# Side-chain swaps in a nanobody against Slr7025

Target, Synechocystis Slr7025 (possibly a single domain of it): MNITFKFNFMSYKHYFSPKHKPEITQAITITEPAIIFRLNKTYSTNLSQQEIYDITRSDWILGHRREKAEYGFAAFKGVVLQVYRIDRWDFSGKVTDVGRQRWFFEGKVATEMQDYINGNISHYFKKGDRSPTKYLNC

Starting nanobody: QVQLVESGGGLVQSGDSLRLSCTASGRITENYLMGWYRQAPGKRRELVADIDDDGDTEYADSVKGRFTISRDNTKDTVYLQMNSLKPEDTAVYYCNAFNEDLNDEYWGKGTQVTVSS

The site combined a helical stretch of the target (His64 to Lys68), a loop around Arg100 and a segment from Gly128 to Tyr135. With residues numbered sequentially along each chain, the nanobody's acidic CDR2 loop faced target Arg66 and Lys68, while CDR3 reached Ile61, Arg100 and Arg130. All structures and binding effects here were model predictions, and experiments might show otherwise.

## Asparagine 103 to histidine

In simulations, the histidine 103 mutant bound about as favorably as the parent, which was retained. In CDR3, asparagine had rested against target Arg130 and Ser131; histidine instead met Pro132 and hydrogen-bonded to Thr133. Binder Glu100 and Tyr37 lost hydrogen bonds, perhaps offsetting that gain.

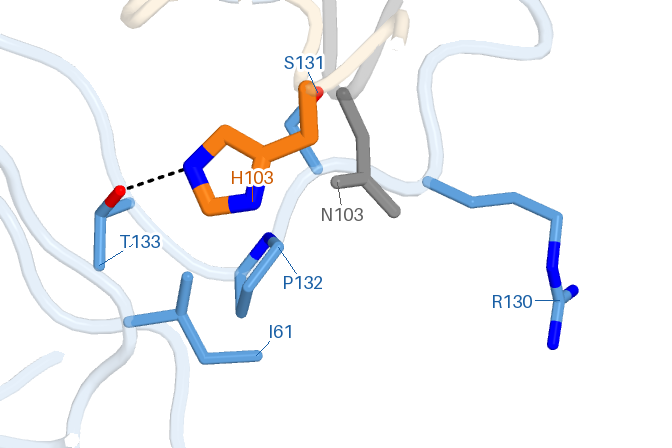
Asparagine 103 (gray) to histidine (orange), with target Arg130, Ser131, Pro132 and Thr133 (blue). Here and below, any dashes link polar atoms that lie close in one sampled model; the text goes by what most predictions agree on, which may be fewer bonds.

## Aspartate 54 to asparagine and glutamate 105 to aspartate

The computed verdict on this pair was greatly improved binding, and the mutant became the parent. In CDR2, Asn54 gave up a salt bridge to target Lys68 and only grazed Arg65 and Cys138. The shorter Asp105 in CDR3 kept the bridge to target Arg100.

Binder Asp52 also lost its bridge, but Asp101 gained a backbone hydrogen bond with target Arg130 and a salt bridge with Lys134, despite approaching the like-charged Asp129. CDR3 may have settled better, though neither swap could be credited alone.

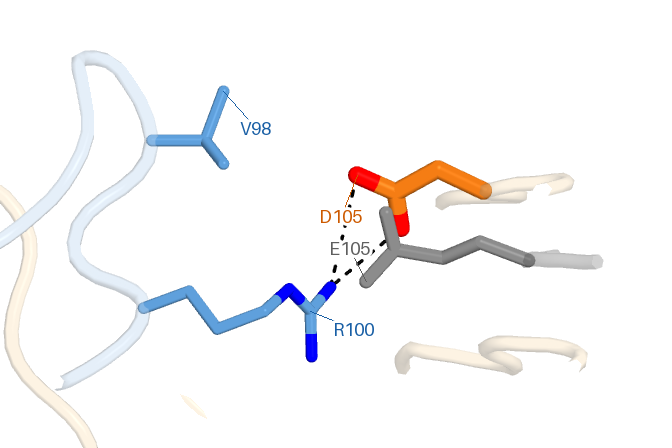
Glutamate 105 to aspartate, with target Val98 and Arg100.

## Asparagine 54 to aspartate and aspartate 101 to lysine

With both swaps applied, association with the target was expected to weaken sharply. The mutant could not be placed reliably and was dropped. Lysine put a positive charge where aspartate had paired with target Lys134, so repulsion was plausible, but the reversion at position 54 could also have contributed.

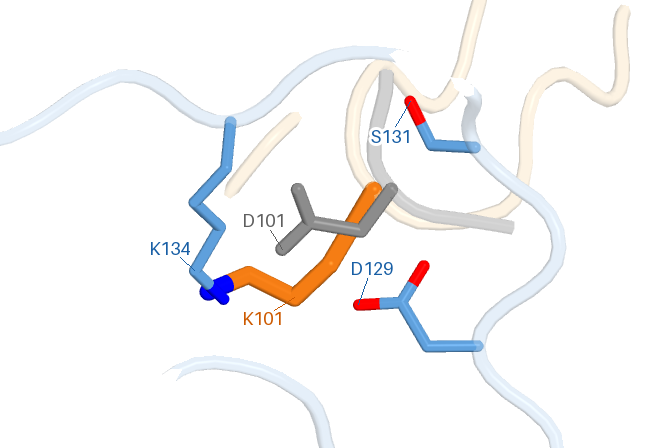
Aspartate 101 to lysine, with target Asp129, Ser131 and Lys134.

## Asparagine 54 to tryptophan and aspartate 101 to tyrosine

Predicted binding by this mutant trailed far behind the parent's, and it was discarded. Large rings replaced the marginal contact at position 54 and the charge partner of target Lys134. No trustworthy complex emerged to show which swap mattered.

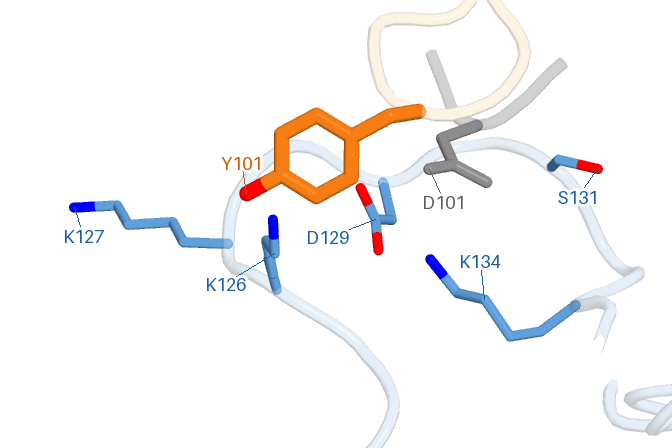
Aspartate 101 to tyrosine, laid onto the parent's pose, with target Asp129, Ser131 and Lys134.

## Asparagine 96 to tyrosine

In the modelled complex, the tyrosine 96 mutant bound less favorably than the parent and was not kept. This CDR3 position still hydrogen-bonded to target Arg100, and the ring now leaned against it too. Binder Leu33 and Asp50 reached target His64, but Phe98 lost Ile61, suggesting that the added bulk disturbed neighboring packing.

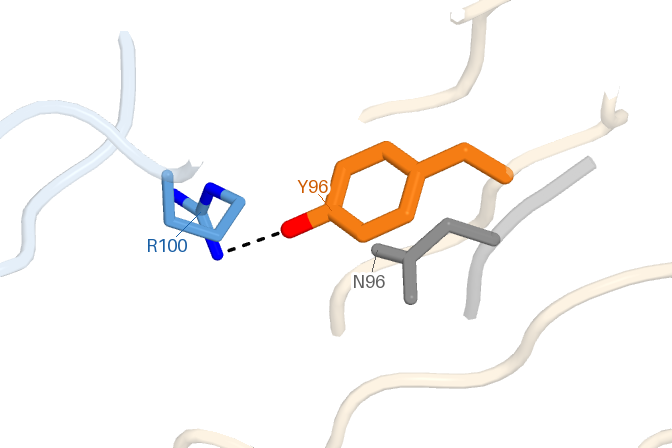
Asparagine 96 to tyrosine, with target Arg100.

## Aspartate 101 to glutamate

The predicted verdict on glutamate 101 was essentially unchanged binding, so the parent stayed. The longer acid preserved the backbone hydrogen bonds with target Arg130 and Ser131 and the bridge to Lys134, against which it also nestled. Its charge remained close to target Asp129, leaving the chemistry much as before.

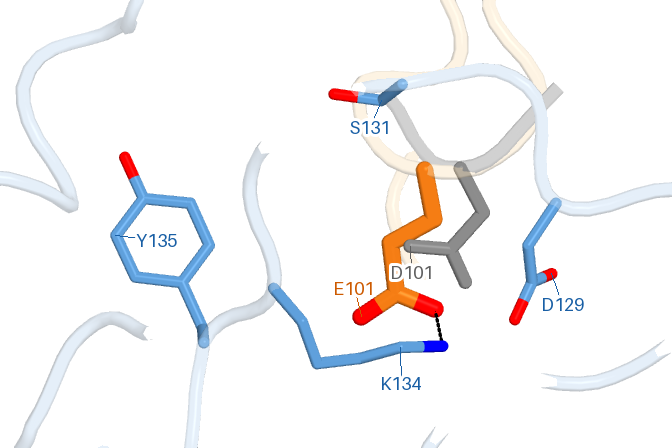
Aspartate 101 to glutamate, with target Asp129, Ser131, Lys134 and Tyr135.

## Leucine 33 to lysine and aspartate 104 to glycine

With these swaps, the hold on the target was expected to weaken greatly, and the mutant was set aside without a credible binding geometry. Leu33 in CDR1 had only brushed target Gly63, while Asp104 in CDR3 had formed a salt bridge with Arg130. Adding a charge at the interface, removing that bridge or making the loop more flexible could each have hurt.

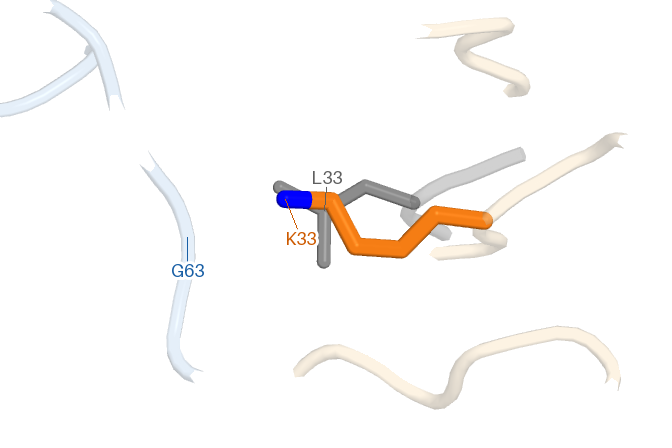
Leucine 33 to lysine, with target Gly63.

## Asparagine 103 to tyrosine

Modelled binding by the tyrosine 103 mutant surpassed the parent's, and the swap was carried forward. Asparagine had lain against target Ser131 in this parent, whereas tyrosine covered both Ser131 and Pro132. Aromatic rings sit well against proline, and the broad tyrosine probably fitted this surface better. Histidine had also reached Pro132 without a net gain, so that contact alone seemed insufficient.

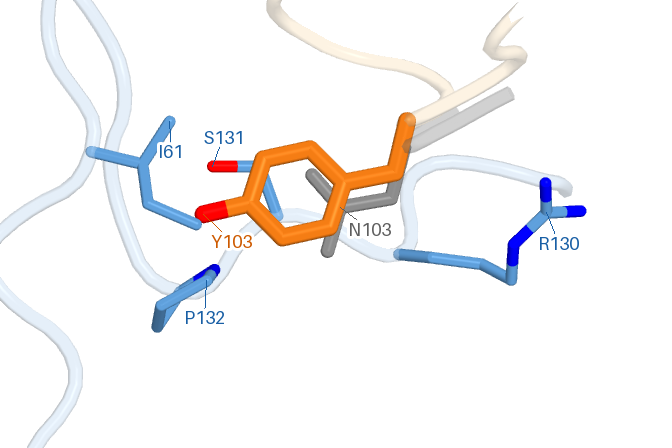
Asparagine 103 to tyrosine, with target Arg130, Ser131 and Pro132.

## Leucine 33 to glutamate and leucine 102 to threonine

In simulations, this mutant bound far less favorably than the parent and was rejected. Glu33 only skimmed target Gly63 and His64. In CDR3, Thr102 kept the backbone hydrogen bond to target Arg130 but lost leucine's contact with Gly128, and new hydrogen bonds nearby did not compensate. Lost nonpolar packing or a poorly partnered charge at position 33 might have been responsible.

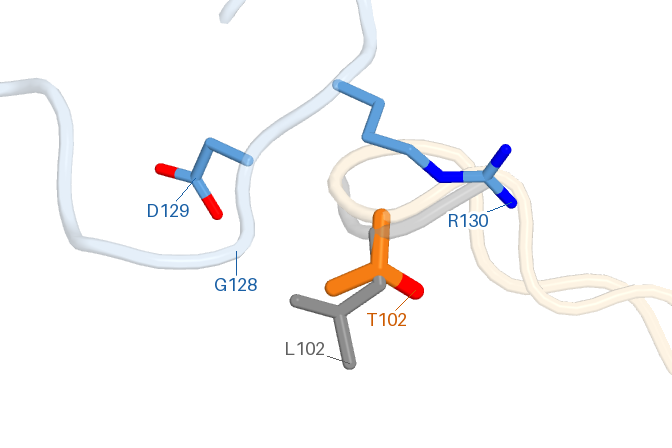
Leucine 102 to threonine, with target Gly128, Asp129 and Arg130.

## Glutamate 58 to lysine

The computed verdict on lysine 58 was reduced binding, and the parent stood. This CDR2 glutamate had formed a salt bridge with target Arg66 and rested against target Trp103; lysine contacted only His64. Charge reversal beside an arginine was the likely cause. Binder Tyr37, Leu47 and Thr57 also lost contacts, despite new hydrogen bonds elsewhere.

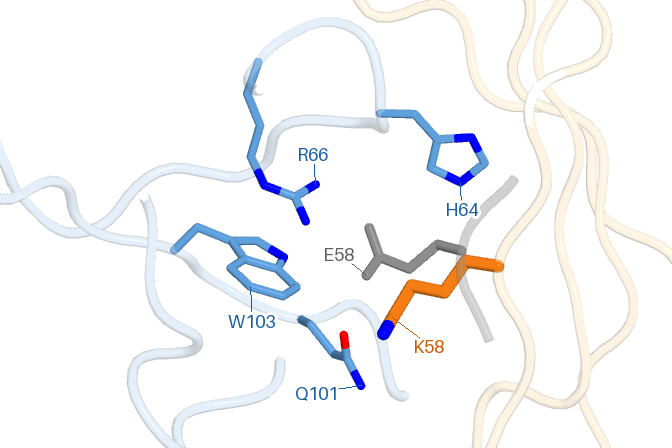
Glutamate 58 to lysine, with target His64, Arg66 and Trp103.

## Phenylalanine 98 to tryptophan

With tryptophan at 98, binding was expected to weaken greatly, and the swap was dropped. The larger CDR3 ring kept phenylalanine's contacts with target Ile61 and Arg100 and added Leu62. However, framework residues Tyr37 and Leu47 came away from target Arg100 and Gln101, and CDR2 rearranged around His64. The extra bulk may have shifted the whole nanobody.

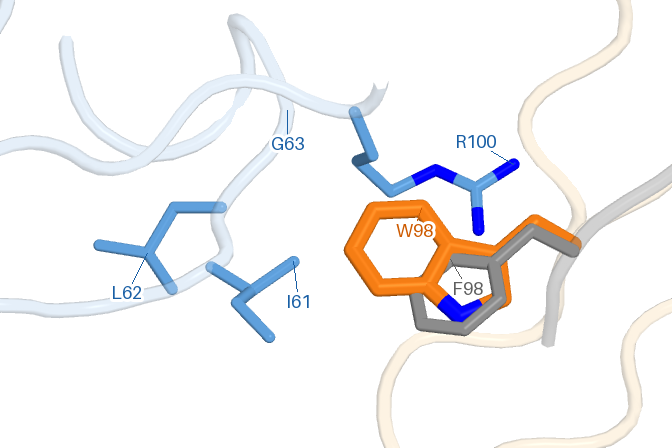
Phenylalanine 98 to tryptophan, with target Ile61, Leu62 and Arg100.

## Phenylalanine 98 to alanine

Predicted binding by the alanine 98 mutant fell far short of the parent's, so phenylalanine stayed. No dependable arrangement was found, but a methyl group could hardly have replaced the ring against target Ile61 and Arg100. Together with the tryptophan result, this suggested a space closely matched to phenylalanine.

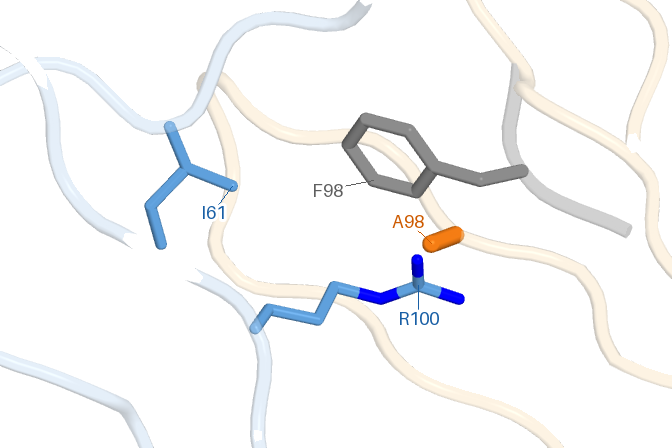
Phenylalanine 98 to alanine, with target Ile61 and Arg100.

## Aspartate 101 to tyrosine

In the modelled complex, the tyrosine 101 mutant bound more favorably than the parent and replaced it. Tyrosine kept the backbone hydrogen bonds with target Arg130 and Ser131 and still lay against Lys134. It gave up the salt bridge but hydrogen-bonded to the backbone of Tyr135 and removed the like-charge encounter with Asp129, apparently a worthwhile trade. Binder Asp53 gained a bridge to target Arg65, while Asp104 lost its bridge to Arg130.

The earlier setback with this swap therefore pointed toward the accompanying Trp54, although that mutant had also lacked Tyr103.

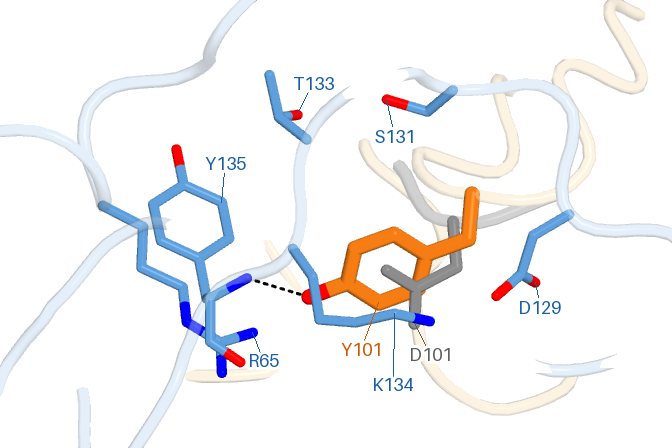
Aspartate 101 to tyrosine, with target Asp129, Ser131, Lys134 and Tyr135.

## Aspartate 56 to glutamine

The predicted verdict on glutamine 56 was roughly unchanged binding, and the parent was kept. This CDR2 aspartate had touched target His64 and formed a salt bridge with Lys68. Glutamine simply rested against Lys68, while binder Glu58 shifted its packing from target Trp103 to His64. The bridge seemed dispensable.

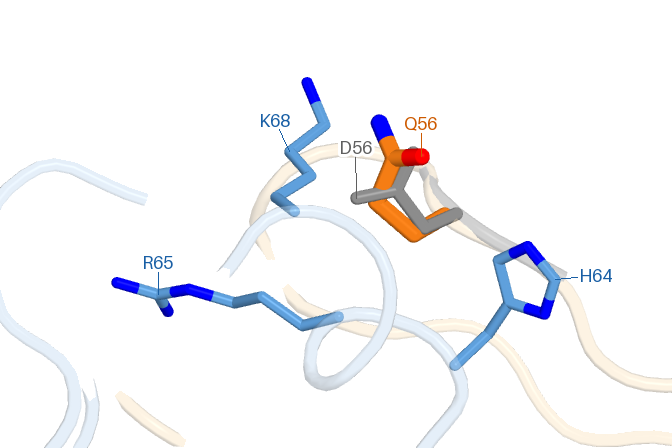
Aspartate 56 to glutamine, with target His64, Arg65 and Lys68.

## Tyrosine 103 to arginine

With arginine at 103, binding was expected to weaken sharply, and the swap was not adopted. Arginine still lay along target Arg130 and Ser131 but lacked tyrosine's hydrogen bond to Ser131. Binder Tyr101 and Glu58 lost hydrogen bonds too. A positive charge beside target Arg130 was probably unfavorable, a burden the other residues tried here had largely avoided.

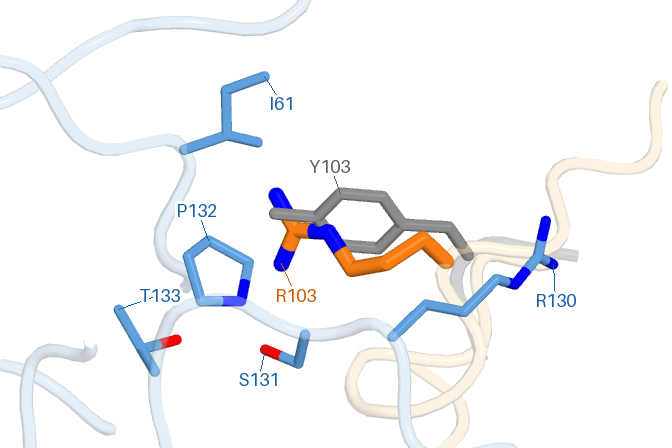
Tyrosine 103 to arginine, with target Arg130, Ser131 and Pro132.

## The resulting nanobody and the target's preferences

The best design carried Asn54, Tyr101, Tyr103 and Asp105. It was predicted to bind far better than the starting nanobody, with a confidently modelled interface.

Final nanobody: QVQLVESGGGLVQSGDSLRLSCTASGRITENYLMGWYRQAPGKRRELVADIDDNGDTEYADSVKGRFTISRDNTKDTVYLQMNSLKPEDTAVYYCNAFNEYLYDDYWGKGTQVTVSS

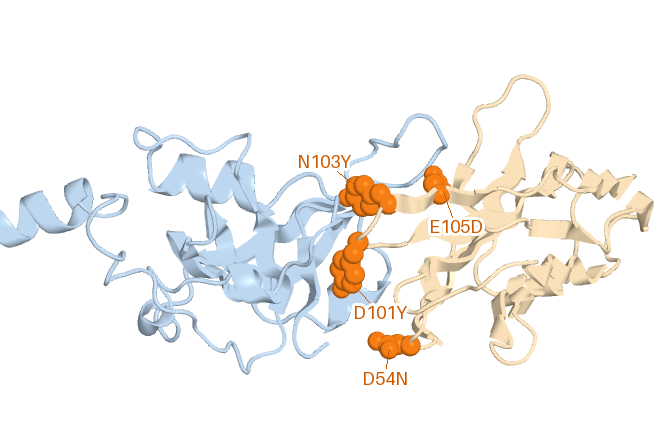
The final complex, with the target pale blue, the nanobody pale orange and side chains differing from the start as orange spheres.

The predictions favored a CDR3 with well-fitted aromatic rings: phenylalanine at 98 against target Ile61 and Arg100, tyrosine at 101 beside Lys134 and Tyr135, and tyrosine at 103 along Arg130 and Ser131. Around target Arg100, they favored the compact Asn96 as a hydrogen-bond partner and retained an acid at 105, with framework Tyr37, Leu47 and Trp107 covering the same loop. In CDR2 they favored Glu58 opposite target Arg66, while the charge at 56 was optional. Asn54 and Asp105 were supported only as a pair.

The predictions disfavored positive charges at binder positions 58 and 103, a bulky ring at 96, and either tryptophan or alanine at 98. Charges at 33, tryptophan at 54, lysine at 101, threonine at 102 and glycine at 104 also warranted caution, although each was seen only alongside another swap.